Client: Here is the target, a bacterial globin: MTKEHVSDMVMDLYQKFPEVKTYFNFVFNPNEHKLMEQARLKVANEYFPLKRKRPKARRSVAQNYIKHFKNLGVKEELICEFMWYNLGLMHTFLEAKPQGLAFFKSFLSSYKQALQFVNYHQLLPLYKAPIIEIYEASKNWPNAYDFEQSLSLIDDI

And here is the starting design, an 82-residue minibinder: MRRYRIEFRFLRTDEEVAEEARRVIERAYREGRLRLRSYGPNRYWALVPFSFDGERIIVLLTLRDGGRVLTAQARPSIYEDD

This is the structural model for those sequences.
Amino acid sequence: MTKEHVSDMVMDLYQKFPEVKTYFNFVFNPNEHKLMEQARLKVANEYFPLKRKRPKARRSVAQNYIKHFKNLGVKEELICEFMWYNLGLMHTFLEAKPQGLAFFKSFLSSYKQALQFVNYHQLLPLYKAPIIEIYEASKNWPNAYDFEQSLSLIDDI
Amino acid sequence: MRRYRIEFRFLRTDEEVAEEARRVIERAYREGRLRLRSYGPNRYWALVPFSFDGERIIVLLTLRDGGRVLTAQARPSIYEDD
Repeated sequence: MTKEHVSDMVMDLYQKFPEVKTYFNFVFNPNEHKLMEQARLKVANEYFPLKRKRPKARRSVAQNYIKHFKNLGVKEELICEFMWYNLGLMHTFLEAKPQGLAFFKSFLSSYKQALQFVNYHQLLPLYKAPIIEIYEASKNWPNAYDFEQSLSLIDDI
Repeated sequence: MRRYRIEFRFLRTDEEVAEEARRVIERAYREGRLRLRSYGPNRYWALVPFSFDGERIIVLLTLRDGGRVLTAQARPSIYEDD
């Protein structure tokens, strides 16, 4: 089987099956900005749903996208941007309506994840504003001490 | 904050709601009342509440370099019925 024969077979699958077409369009013609836009809309729906329904506020939705981005090799700058976008949604959601302790634990977990990511990828100088904004707000939260301690995950603030 | 030229792109939003949201957002921005929250370098978003046809609506607004809105989506408010 020649490389040209394999290429013809792949193109045939691409044209016949929508799922194959979607995957290959990303792999060979990545539009990371469209992927990120779609993910932001889906996460926004968790906290500010399109219909008059109670928000589900499931942390797993954002977490599944982050895992998906890493598997696809999305640029770390875009993944980091998505993490802080999600934290901003959680912060605004908390400002809109009081939340229980489970939400604050979930928020802390997401904050720590984003701090580790920004530090590991050497993006810290670009994200000081959102880091500080959440930290200052956290002083009034039930788990304020944990948010303060989470700053040990970064080299500088 | 740098002055931005705002360009709207509404997703999954009724045209009547989008047009009114555009007017509300532009006025708030011009008057310095648009509360922006950073999520990265030159990346900002805002929650813009307003009323339309007796219903409370929230617009998620994303701004970035050059004042372009990447997403704008009108959503029902999450505030309780009281």

Where do they meet?

Consultant: The binder lays its strands and loops against target helices bearing Glu37 to Tyr47, Glu81 to Ala96 and Leu126 to Glu133, and against the target loop from Phe48 to Pro55. Every structure and binding effect here is computed rather than measured.

Client: What does the P41D mutant do?

Consultant: It is predicted to impair binding. The binder's loop residue Pro41 rests on target Leu126 and Tyr127. Aspartate keeps Leu126 and adds a backbone hydrogen bond to it, but loses Tyr127. A charged group probably suits this nonpolar patch less well than the proline ring.

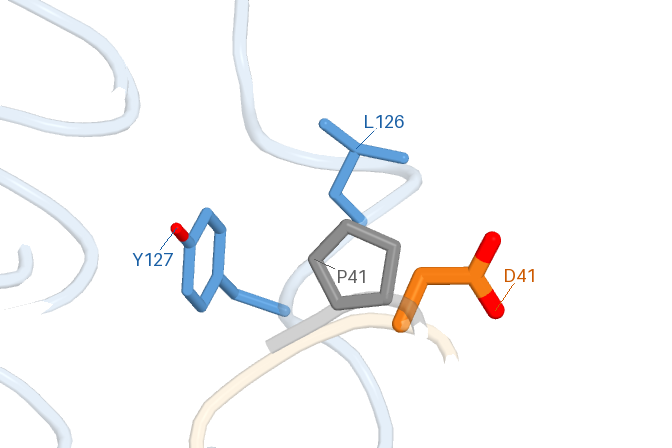
P41D beside target Leu126 and Tyr127, with the old side chain gray, the new one orange and target residues blue. Here and below, any dashes link polar atoms that lie close in one sampled model; the description keeps to bonds found in a majority of the models.

Client: How about R75I, on the binder's fifth strand?

Consultant: Predicted binding is impaired. Arg75 lies along target Ala44, Asn45, Phe48 and Leu50, hydrogen bonding to Asn45 and the Phe48 backbone. Isoleucine retains only the packing on Phe48, presumably because it is shorter and has no side-chain donor.

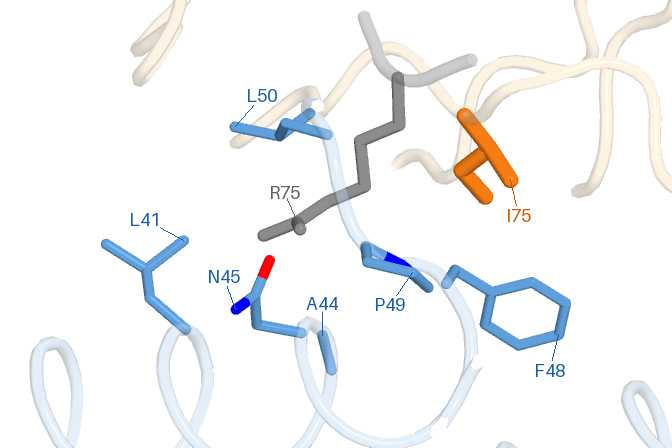
R75I with target Asn45, Phe48 and their neighbors.

Client: And R75K?

Consultant: Predicted binding is about unchanged. Lysine preserves the hydrogen bonds to target Asn45 and the Phe48 backbone, and packs against Phe48, Pro49 and Leu50. A long, flexible chain ending in a positive donor seems sufficient. The starting design remains the current lead.

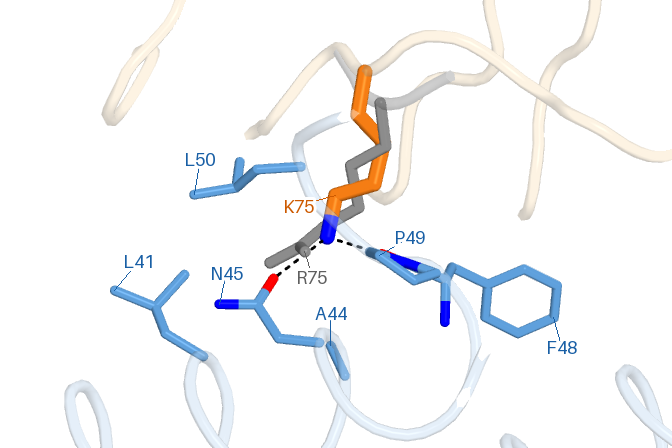
R75K with target Asn45, Phe48, Pro49 and Leu50.

Client: What happens with Y79W?

Consultant: The model predicts a large improvement in binding. Tyr79, in a loop near the binder's end, touches target Ala96, while tryptophan also reaches Phe48 and Lys97. Its broader ring likely buries more nonpolar surface, outweighing the loss of binder Arg37's links to target Thr92 and Glu133. This mutant becomes the current lead.

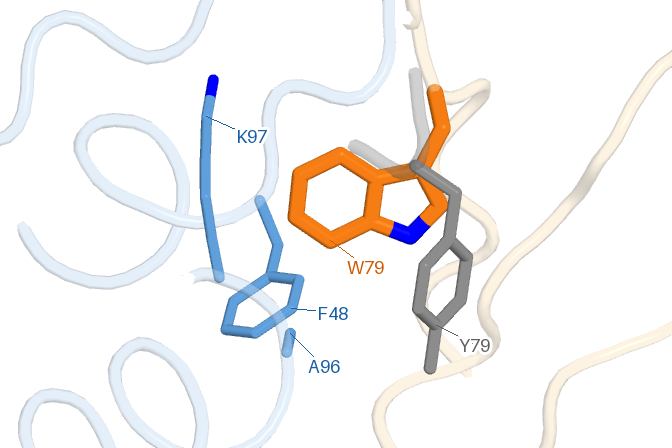
Y79W with target Phe48, Ala96 and Lys97.

Client: With Trp79 in place, what about R75Y?

Consultant: That is predicted to impair binding severely. Tyrosine still lies against target Phe48 and Leu50, but gives up arginine's contact with Ala44 and its hydrogen bond to the Phe48 backbone. Both arginine and lysine make that bond, which suggests a rigid ring cannot place its donor where a flexible chain can.

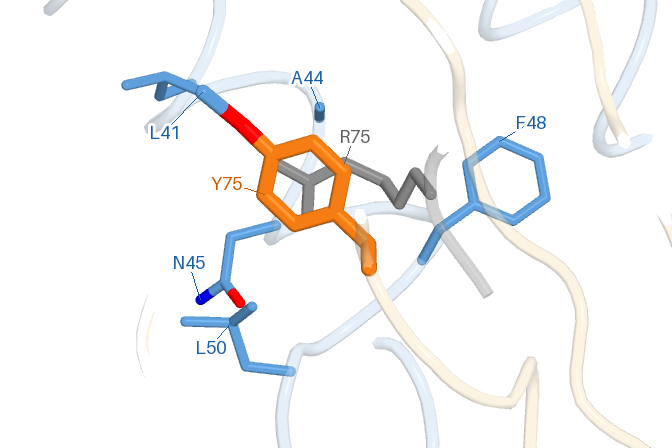
R75Y with target Ala44, Phe48 and Leu50.

Client: What does R37A do, on the binder's second strand?

Consultant: Expected binding is greatly impaired. Arg37 forms a salt bridge with target Glu95, hydrogen bonds to His91 and packs against His91 and Glu133. Alanine has neither the reach nor the charge for this acidic patch, which is the likely cause. The mutant's placement on the target is too uncertain to describe its contacts.

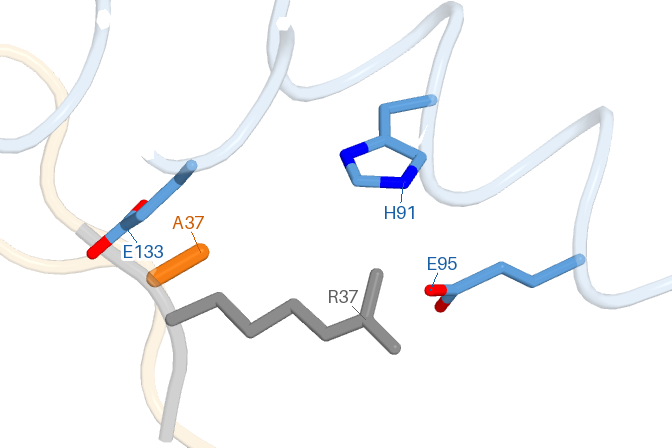
R37A with target His91, Glu95 and Glu133.

Client: And E80D, in the loop beside Trp79?

Consultant: It is predicted to impair binding sharply. Glu80 lies against target Arg52 and Lys53, whereas aspartate forms a salt bridge with Lys97 instead. Binder Leu11, Trp45 and Leu60 also lose contacts, while Arg37 and Tyr39 gain some. The shorter side chain may reposition the loop, but the contacts do not fully explain so large a drop.

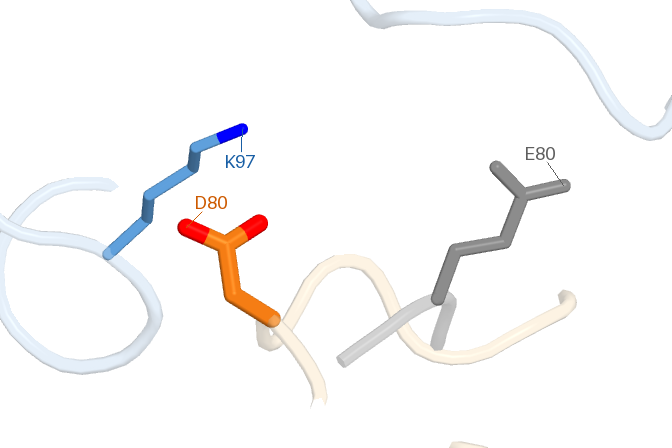
E80D with target Lys97, the old binder laid onto the new pose.

Client: What about I78S, in the same loop?

Consultant: The prediction shows no real change in binding. Ile78 rests on target Arg52, which the small, polar serine only grazes. The binder shifts, trading some contacts for others, so isoleucine's packing appears dispensable. The current lead still carries only Y79W.

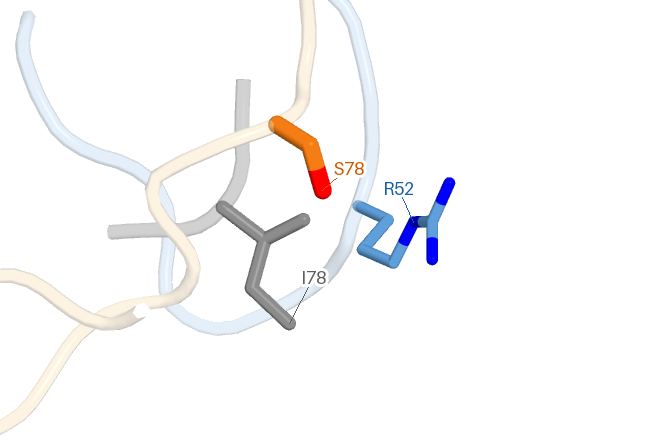
I78S beside target Arg52.

Client: How does W45L fare, on the binder's third strand?

Consultant: It is predicted to improve binding greatly. In the current lead, Trp45 lies on target His91, Thr92 and Glu95, a fairly polar stretch. Leucine settles against Tyr85, Gly88 and Leu89, where a compact nonpolar side chain plausibly fits better.

Nearby, binder Leu60 moves from target Thr92 to Leu89, and binder Arg37 and Thr62 gain hydrogen bonds to Thr92 and Tyr85, respectively. The current lead now carries Y79W and W45L.

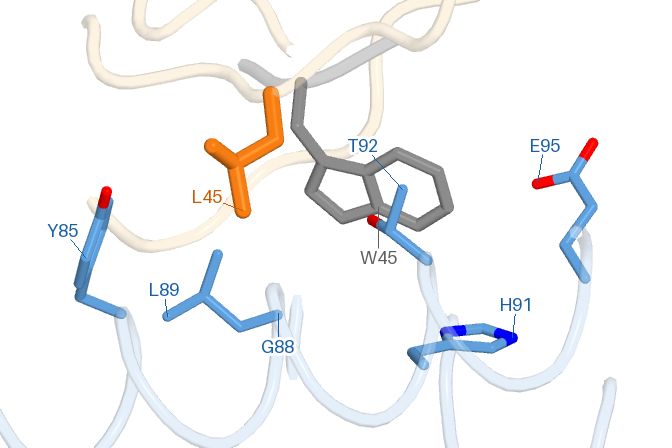
W45L with target Tyr85, Gly88, Leu89, His91, Thr92 and Glu95.

Client: What does I78R do to that design?

Consultant: Computed binding stays about level. Arginine packs against target Arg52 as isoleucine does, with no evident cost from the like charges. Taken with serine, this suggests a tolerant position.

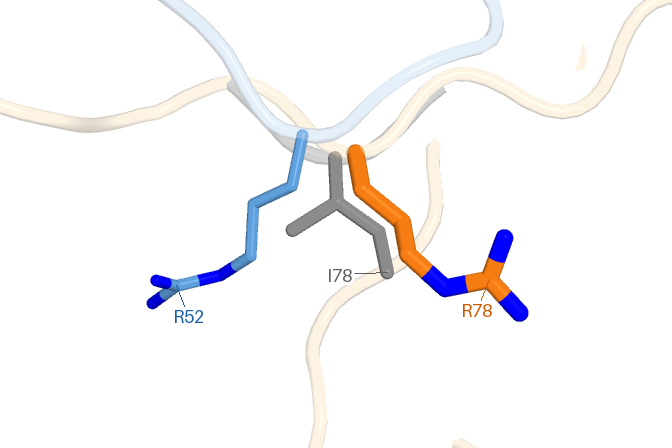
I78R beside target Arg52.

Client: And I58N, on the binder's fourth strand?

Consultant: This edit is predicted to impair binding. Ile58 presses on target Phe48, while asparagine has no lasting contact with the target. Binder Leu60 loses Phe48 too, and Pro76's new contacts along the target loop do not compensate. A polar amide is probably a poor partner for that aromatic ring.

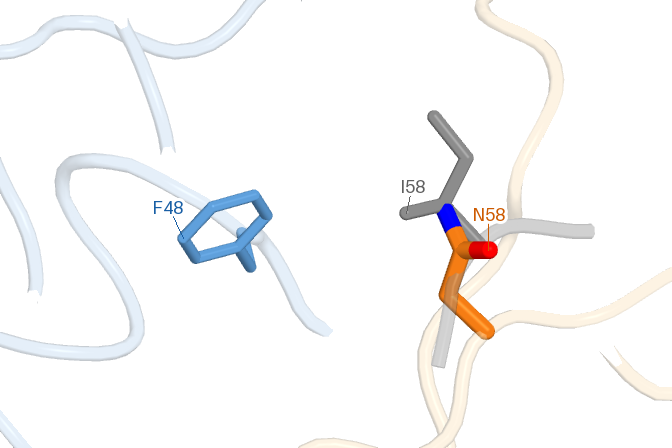
I58N beside target Phe48.

Client: What about G40A, on the second strand?

Consultant: It makes little difference to predicted binding. Gly40 only brushes target Leu126, Tyr127 and Pro130, and alanine adds packing against Glu81 and Tyr127. However, binder Pro41 loses Tyr127 and binder Thr62 loses its bond to Tyr85, so gains and losses may cancel. The edit is not kept.

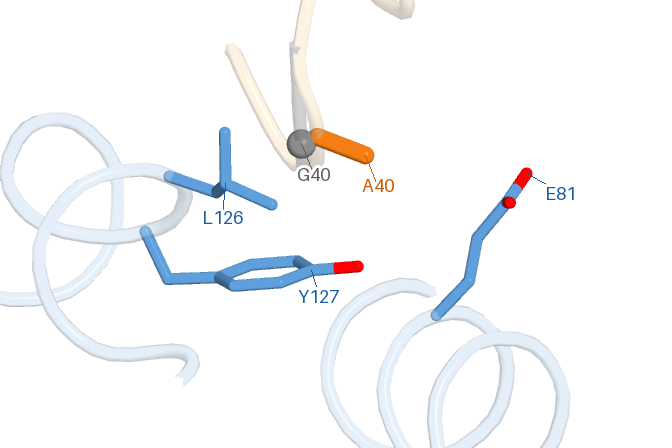
G40A with target Glu81, Leu126 and Tyr127.

Client: How does the L60M mutant compare?

Consultant: Binding is predicted to be strongly impaired. Leu60, on the fourth strand, packs against target Phe48 and Leu89, and methionine keeps both while adding Ala44. Elsewhere, binder Leu11 leaves target Leu50, and hydrogen bonds from binder Ser38 to Glu133 and Thr62 to Tyr85 disappear. The longer chain may disturb the fit across the interface, though its own contacts do not explain the loss.

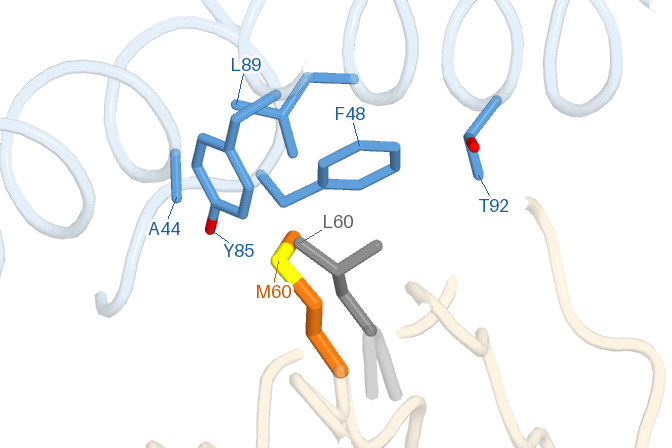
L60M with target Ala44, Phe48, Tyr85, Leu89 and Thr92.

Client: And L11I, in the loop after the first strand?

Consultant: Predicted binding holds steady. Both side chains rest on target Leu50, and their similar size and nonpolar character seem to make them interchangeable.

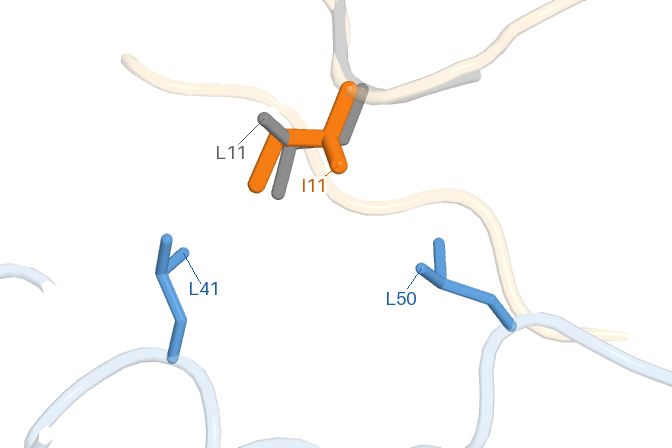
L11I with target Leu41 and Leu50.

Client: What does E7V do, on the first strand itself?

Consultant: The expected effect on binding is negligible. Neither glutamate nor valine is in stable contact with the target, which probably explains why removing the charge matters so little. Binder Arg37 gains some packing on target Thr92, without a clear benefit.

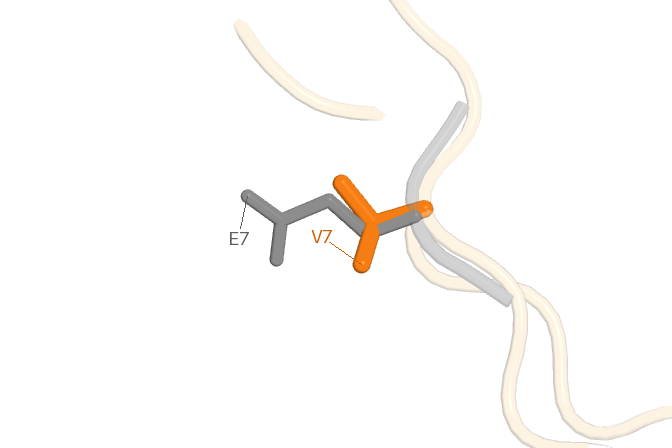
E7V, with no target residue close enough to be drawn.

Client: What about R43Y, on the third strand?

Consultant: The prediction is impaired binding. Tyrosine trades Arg43's salt bridge with target Glu81 for packing against Tyr85. Binder Tyr39 also takes over target His91, while binder Arg37 loses its hydrogen bonds to His91 and Thr92. The missing charge pair and this rearrangement could both contribute.

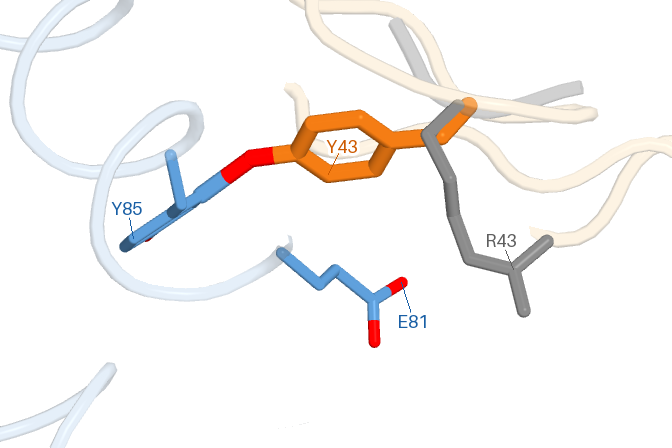
R43Y with target Glu81 and Tyr85.

Client: And E80Q?

Consultant: Modelled binding is essentially the same. In the current lead, Glu80 packs against target Arg52 and Lys53 and forms a salt bridge with Arg52, while glutamine scarcely reaches Arg52. Those contacts therefore look dispensable. Length may matter more than charge, given the aspartate result, although that edit is made on an earlier lead.

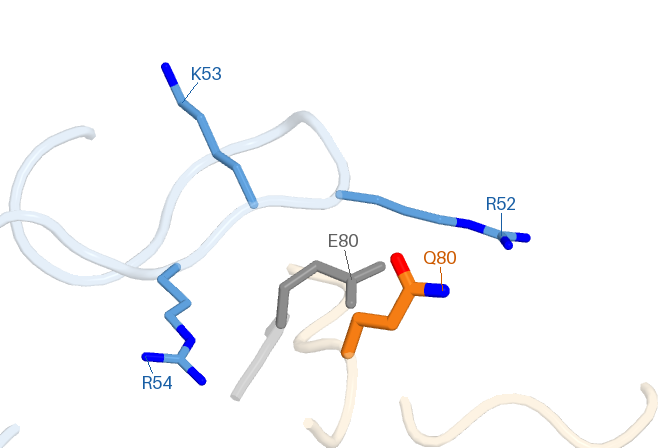
E80Q with target Arg52, Lys53 and Arg54.

Client: Which design comes out best overall?

Consultant: The one carrying W45L and Y79W. It is predicted to bind far better than the start, and its interface is modelled with confidence.

Its sequence is: MRRYRIEFRFLRTDEEVAEEARRVIERAYREGRLRLRSYGPNRYLALVPFSFDGERIIVLLTLRDGGRVLTAQARPSIWEDD

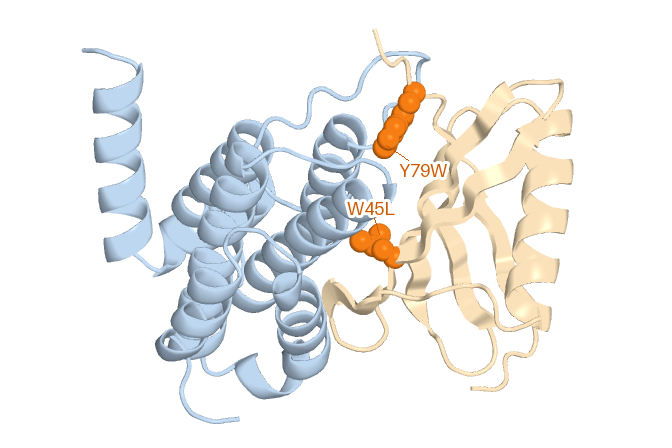
The whole final complex, with the target pale blue, the binder pale orange and the side chains that differ from the start as orange spheres.

Client: So what does this target want from a binder?

Consultant: The predictions favor closely fitted nonpolar packing, flanked by positive side chains. Target Phe48 is central, covered by binder Ile58, Leu60 and Trp79, whose large ring also reaches Pro55, Phe93, Ala96 and Lys97 in the final design. Binder position 45 prefers leucine to tryptophan, sitting against target Tyr85, Gly88 and Leu89, and binder Pro41 suits target Leu126 and Tyr127.

Around that packing, the predictions favor binder Arg37 facing Glu95 and His91, binder Arg43 facing Glu81, and arginine or lysine at 75 to bond with the Phe48 backbone. Binder positions 7, 11, 40 and 78 tolerate the edits tried, and 80 accepts glutamine.

The edits they disfavor are aspartate at 41 or 80, asparagine at 58, methionine at 60, and uncharged replacements at 37, 43 or 75.